The target was a DUF4357 domain-containing protein from Alphaproteobacteria.

Target sequence: MSVEYVLERQLAVAHGYPSTGGSRPKFVVKAGSTAMKDGSPNVKRKTWLTDELVRKGILAPDPRNPSLWVFQQDHEFSSASAAGDVINDGNLSAPQYWKNTTTGKSLKEDLASNP

Starting minibinder sequence: SARRTYEEKDRRYIQLERRLRAAVSAQAGREEYEAIYRQLREAYAVVRGLLGVRDPELRAKVEKLADMMEDAFDFLKKKMREQ

Predicted starting complex, target first:
Amino acid sequence: MSVEYVLERQLAVAHGYPSTGGSRPKFVVKAGSTAMKDGSPNVKRKTWLTDELVRKGILAPDPRNPSLWVFQQDHEFSSASAAGDVINDGNLSAPQYWKNTTTGKSLKEDLASNP
Amino acid sequence: SARRTYEEKDRRYIQLERRLRAAVSAQAGREEYEAIYRQLREAYAVVRGLLGVRDPELRAKVEKLADMMEDAFDFLKKKMREQ
């Protein structure tokens, strides 16, 4: 029923879906998704968010890959951008990079098509 | 110019982000999060004013900066409620 999106960055693979409507929906990342620990060298990170998620046990080290965090539970981010920035461990245009697993279109394209 | 204003607020965001990271690491109290929030809102008001720029490359940067600030607001509001 709900549309699912995938984000792949470096070693990380995450699955999720928008959980509210509108042009800037909240975004759930599914348990089992991974996130980079040593992400982009490019500047703007949401390390304050990553650190909080680790403290709360929402992210934990991946025992199979020391470069990755693993989502221990589904987690709702305030935006797809927040989710993408945590997964990439660095700033990126997340609606553009989240890809619809059925159509291959980006979240950005889908939101523009179905405002 | 709009580009110079954007660059100033981008630098300000980076400073506030570092302060926010330090606050999380130190398990800071409500007053520190409130101070960061207040300063971030001041910068955000200016960035909101830039969303109408005609240059599409600059507009995309402004939109991205605004979005990052909004994510920080959501976090800060949650932290302040937890105190």

Every structure and binding outcome here was predicted by computation rather than measured.

## Round 1: position 75

Substituting F to N at position 75 brought a large loss in predicted binding relative to the starting design. On the binder's third helix, F75 had rested against target W48, L49 and E52. With asparagine, the binder could not be placed reliably, suggesting that a small polar amide was no substitute for the ring on this largely nonpolar patch.

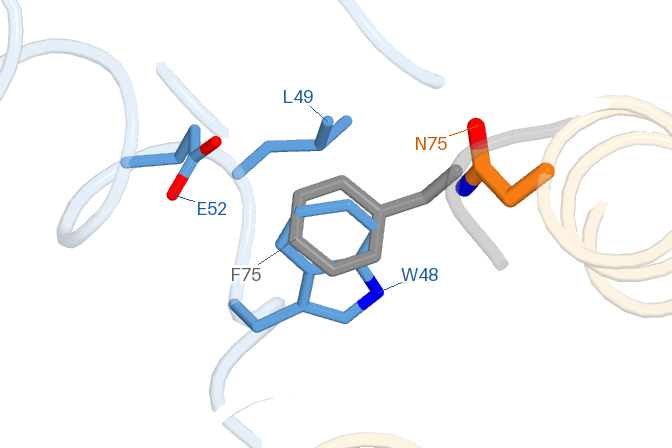
F to N at position 75, with the old side chain gray, the new one orange, and target W48, L49 and E52 blue. In every panel, a dashed line is a polar contact in that particular model; the discussion ignores those that don't recur across predictions.

## Round 2: position 14

With I to A at position 14, the binder was predicted to hold the target about as firmly. I14, on the first helix, had only grazed target K44, and alanine made no lasting contact, so there was apparently little to lose. Isoleucine was retained.

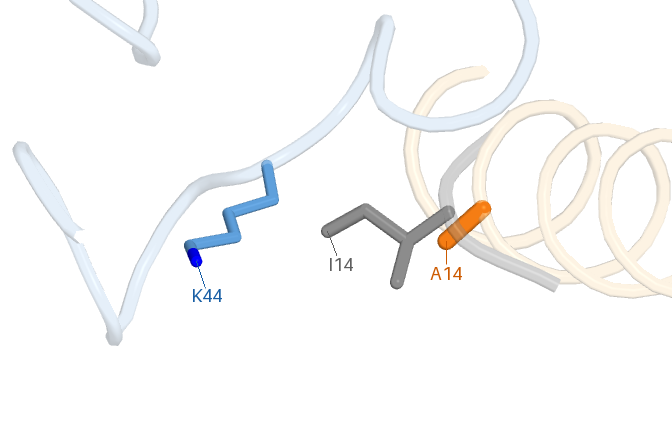
I to A at position 14, beside target K44.

## Round 3: position 71

The variant with D to Y at position 71 was expected to bind far worse. On the third helix, D71 had formed salt bridges with target R24 and K46, hydrogen-bonded to S78 and S79, and lain against K46 and A82. Tyrosine gave no dependable complex, probably because a bulky neutral ring could not reproduce that network.

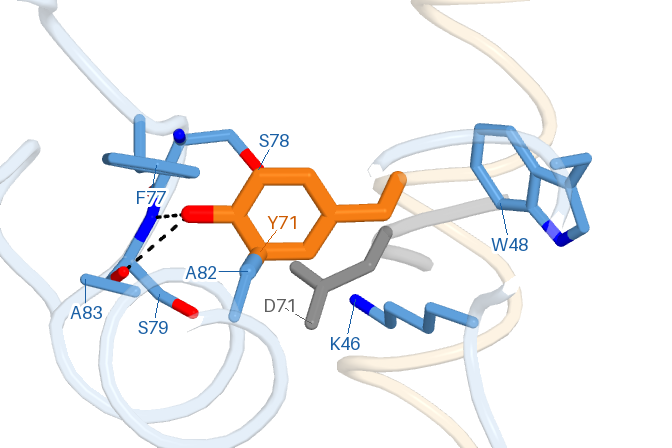
D to Y at position 71, among target K46, S78, S79 and A82.

## Round 4: position 70

Modelled next, E to L at position 70 looked like an upgrade and was carried forward. This third-helix position traded a salt bridge with target R24 for packing against the same residue. Arginine has a nonpolar stem, and covering it may have been worth more than another charge pair, since binder D67 and D71 already supplied those.

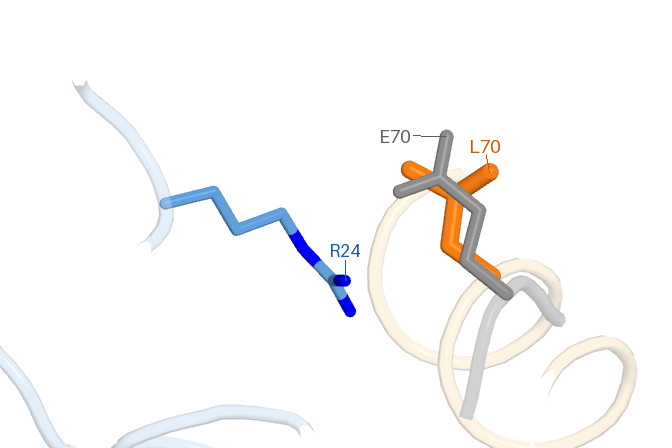
E to L at position 70, beside target R24.

## Round 5: position 71

On the design carrying L70, D to Y at position 71 was predicted to weaken binding greatly. Aspartate had still linked target R24, K46, S78 and S79, and tyrosine again left the binder's placement uncertain. The neighbouring leucine evidently did not make aspartate dispensable.

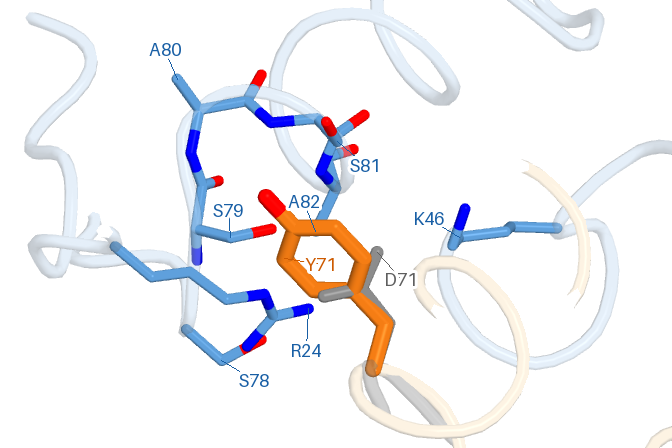
D to Y at position 71, laid onto the earlier pose near target R24, K46, S78 and S79.

## Round 6: position 71

For D to W at position 71, the computed result was a large loss against the best design so far. The binder adopted a different pose, with tryptophan touching target Q10, L11, M36 and S40 and hydrogen-bonding to Q10 and the D38 backbone. The indole probably could not fit aspartate's polar site, and the new contacts did not compensate.

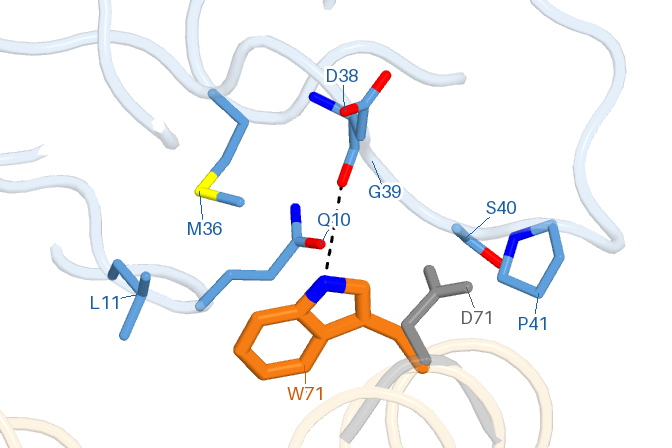
D to W at position 71, with the old binder laid onto the new pose near target Q10, L11, M36, D38 and S40.

## Round 7: position 82

With E to L at position 82, the modelled binder held the target less firmly. At the end of the third helix, E82 had paired with target K56 while sitting near the like-charged E52. Leucine found no stable partner, suggesting that the salt bridge had outweighed the repulsion.

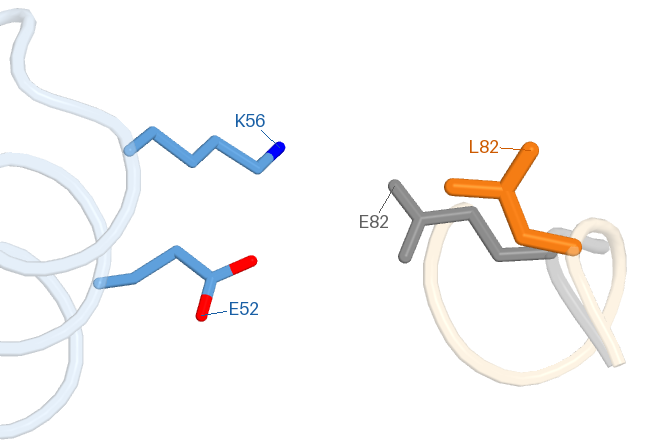
E to L at position 82, near target E52 and K56.

## Round 8: position 20

The variant with L to D at position 20 was expected to bind far worse. L20, on the first helix, had leaned on target W48, whereas aspartate yielded no convincing complex. The likely cost was replacing a hydrophobic contact with a charge that prefers water.

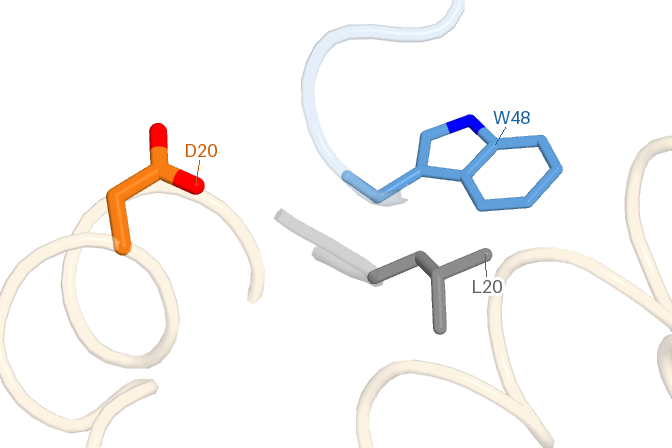
L to D at position 20, laid onto the earlier pose beside target W48.

## Round 9: position 71

Checked by computation, D to I at position 71 looked like a downgrade. Isoleucine lay against target K46, S81 and A82 but gave up aspartate's salt bridges and hydrogen bonds. The loss was milder than with the aromatic residues, perhaps because a compact side chain could still pack into the site.

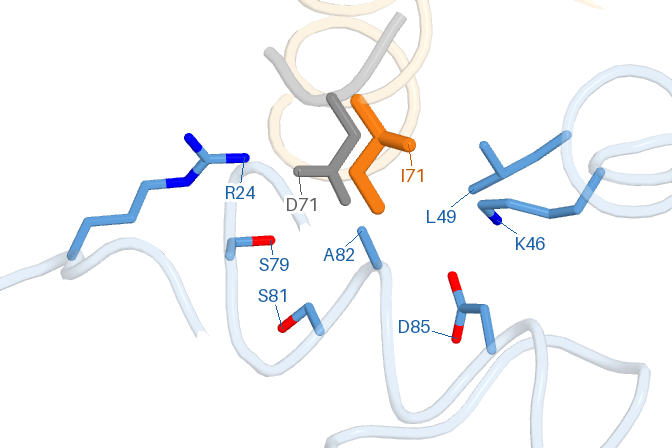
D to I at position 71, among target R24, K46, S81 and A82.

## Round 10: positions 17 and 21

Together, E to R at position 17 and R to I at position 21 were predicted to weaken binding sharply. On the first helix, E17 had only brushed target K44, R45, K46 and W48, while R21 had touched target T47 and W48 and paired with D51. No reliable pose emerged. Either a new positive charge beside that basic loop or the lost salt bridge could have been responsible.

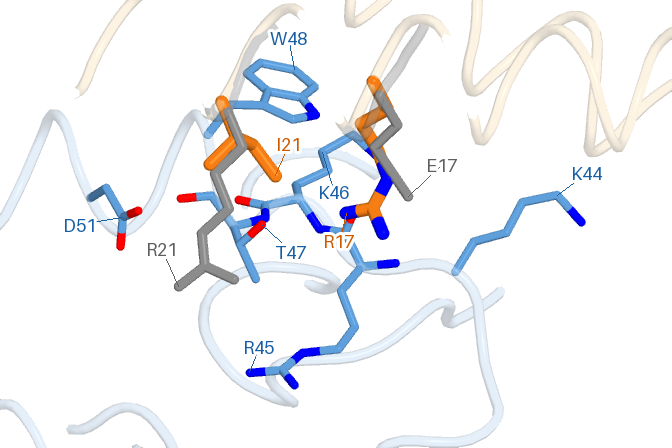
E to R at position 17 and R to I at position 21, laid onto the earlier pose near target K44 through W48 and D51.

## Round 11: position 72

Substituting A to L at position 72 brought a loss in predicted binding. Both residues reached target W48 from the third helix, but with leucine, binder I14, R21 and V24 lost their packing against target K44, T47 and E52, respectively. The added bulk may have nudged the first helix away.

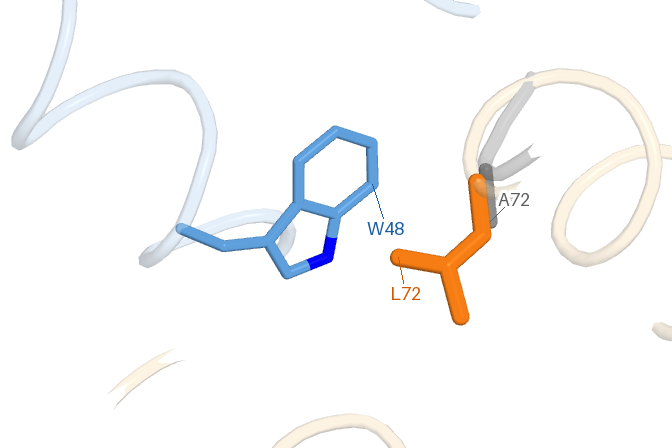
A to L at position 72, beside target W48.

## Round 12: position 20

With L to F at position 20, the binder was predicted to hold the target less firmly. Phenylalanine still met target W48, but binder R21 no longer lay against T47 and W48, and binder Y13 shifted from target K44 to R45. Size, as well as hydrophobicity, seemed to matter here.

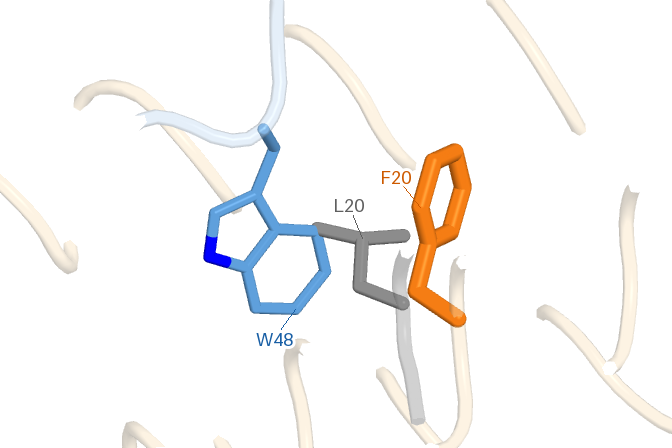
L to F at position 20, beside target W48.

## Round 13: position 24

The variant with V to K at position 24 was expected to bind far worse. V24, on the binder's first helix, had sat against target E52, and lysine left the complex poorly defined. A positive charge might have suited that acidic neighbour, so the contacts did not explain the result.

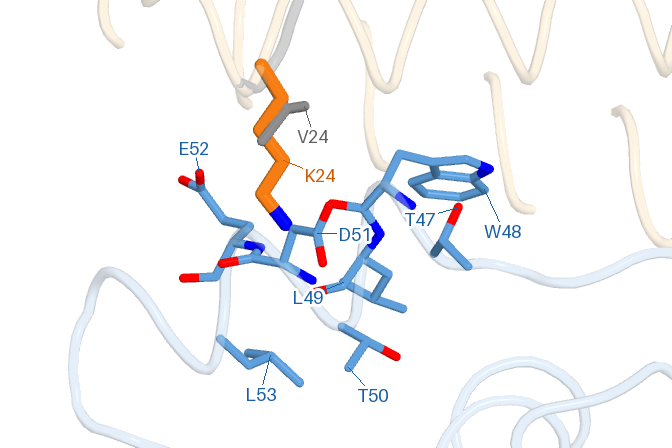
V to K at position 24, laid onto the earlier pose near target W48, D51 and E52.

## Round 14: position 71

In the model, D to E at position 71 looked like a severe downgrade. Glutamate preserved the charge yet gave no trustworthy pose. Reaching target R24, K46, S78 and S79 at once apparently depended on aspartate's shorter length.

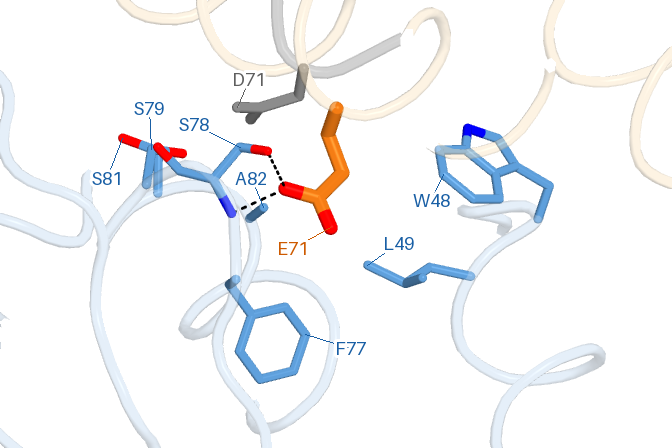
D to E at position 71, near target S78, S79, S81 and A82.

## Round 15: positions 21 and 68

Combining R to Q at position 21 with M to D at position 68 was predicted to strengthen binding, and both substitutions joined L70. Q21 kept the packing against target T47 and W48 and replaced the salt bridge to D51 with hydrogen bonds to T47 and D51. On the third helix, M68 had touched target K44, whereas D68 formed salt bridges with R45 and K46, despite the like-charged target D85 nearby.

Binder D10 and Y13 also moved from target K44 to R45. Better charge pairing with this basic loop was a plausible reason for the gain, but neither substitution was tested alone.

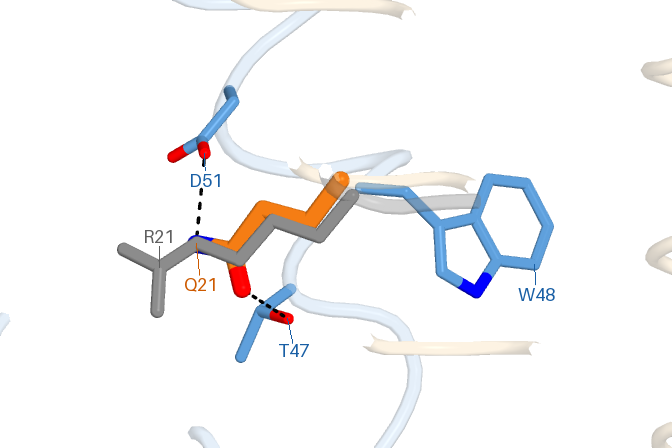
R to Q at position 21, beside target T47, W48 and D51.

## Round 16: position 24

For V to Y at position 24, the computed result was parity with the best design so far. Tyrosine kept valine's contacts with target D51 and E52 and added hydrogen bonds to E52 and R55. Binder D10 and Y13, however, lost contacts with target R45, possibly cancelling the benefit. Valine stayed.

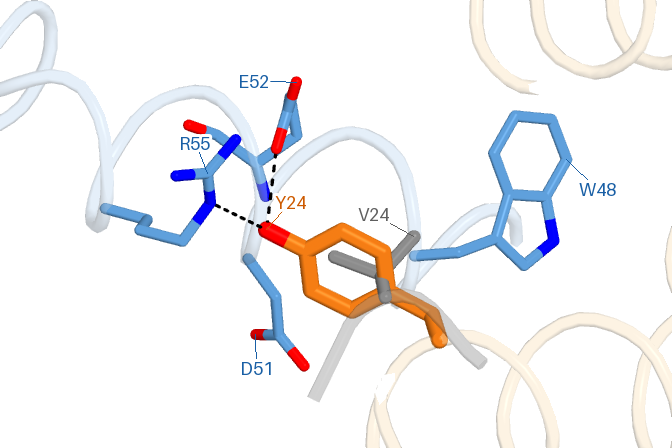
V to Y at position 24, near target D51, E52 and R55.

## Round 17: position 71

With D to Q at position 71, the modelled binder held the target far less firmly. Glutamine still touched target K46 and A82, but the salt bridges to R24 and K46 and the hydrogen bonds to S78 and S79 disappeared. A longer, neutral side chain seemingly offered neither the charge nor the fit.

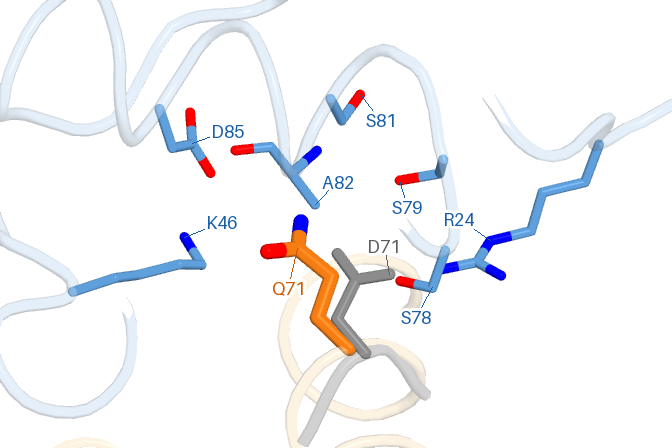
D to Q at position 71, among target R24, K46, S78, S79 and A82.

## Round 18: position 17

By computation, E to S at position 17 looked like an upgrade, and it was kept. E17 had by then lain against target R45 and W48, hydrogen-bonding to W48 and the K46 backbone, whereas serine only skimmed R45 and W48. Elsewhere, binder Y13 gained a hydrogen bond to the target R45 backbone, I14 met target V43, and Q27 hydrogen-bonded to target R55. The smaller residue may have let the first helix settle more favorably.

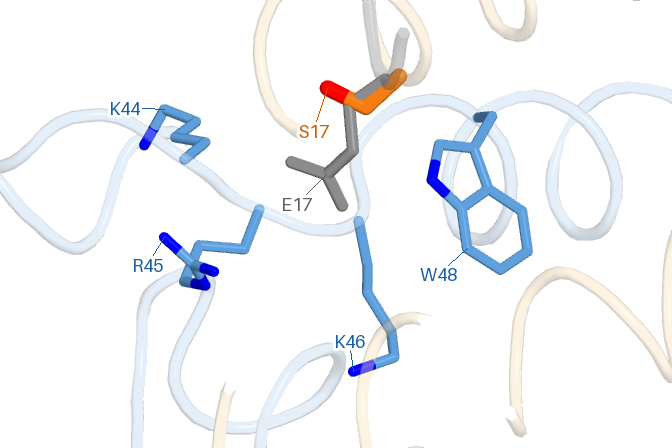
E to S at position 17, near target K44, R45, K46 and W48.

## Round 19: position 20

Substituting L to R at position 20 was predicted to weaken binding greatly. Leucine had covered target W48, and with arginine no clear binding mode was found. Like aspartate, it probably put a charge where a moderately sized nonpolar group fitted best.

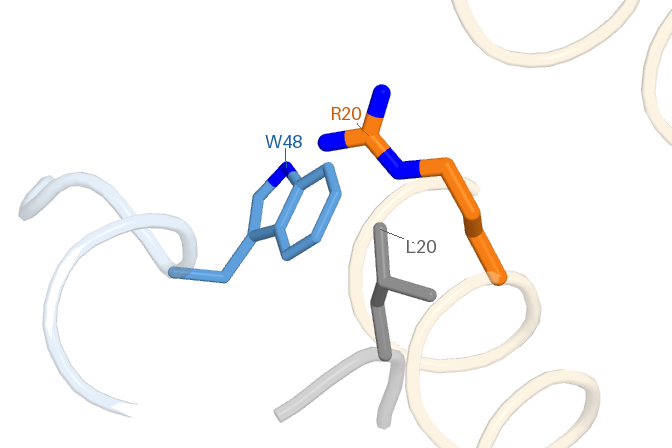
L to R at position 20, beside target W48.

## What the predictions favored

The best design overall came from round 18 and was predicted to bind far better than the start. It carried E to S at position 17, R to Q at position 21, M to D at position 68 and E to L at position 70.

Final sequence: SARRTYEEKDRRYIQLSRRLQAAVSAQAGREEYEAIYRQLREAYAVVRGLLGVRDPELRAKVEKLADDMLDAFDFLKKKMREQ

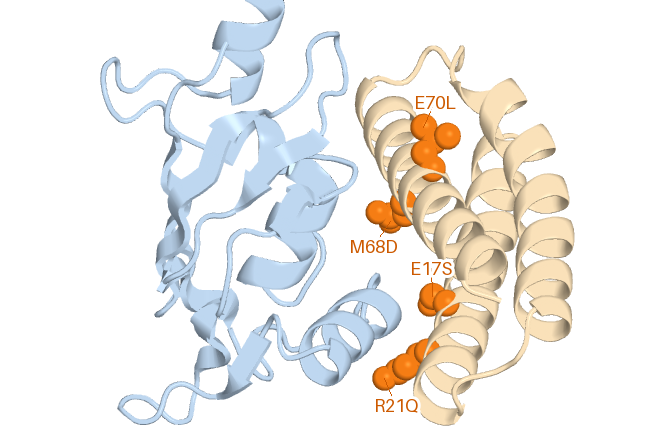
The final complex, with the target pale blue, the binder pale orange, and side chains that differ from the start as orange spheres.

The predictions favored aspartate at binder position 71, linking target R24, K46, S78 and S79, over every replacement tried. Around target W48, they favored a closely fitted nonpolar surface made of binder L20, A72 and F75. Beyond these anchors, they preferred leucine at 70 against target R24, glutamate at 82 opposite target K56, and a small serine at 17. Glutamine at 21, facing target T47 and D51, and aspartate at 68, facing target R45 and K46, were supported only as a pair.

Alanine at binder position 14 and tyrosine at 24 were tolerated in the designs where they were tried. The predictions argued against a charge at 20, extra bulk at 20 or 72, asparagine at 75, lysine at 24, leucine at 82, and arginine at 17 combined with isoleucine at 21. They argued most consistently against replacing D71, even with glutamate.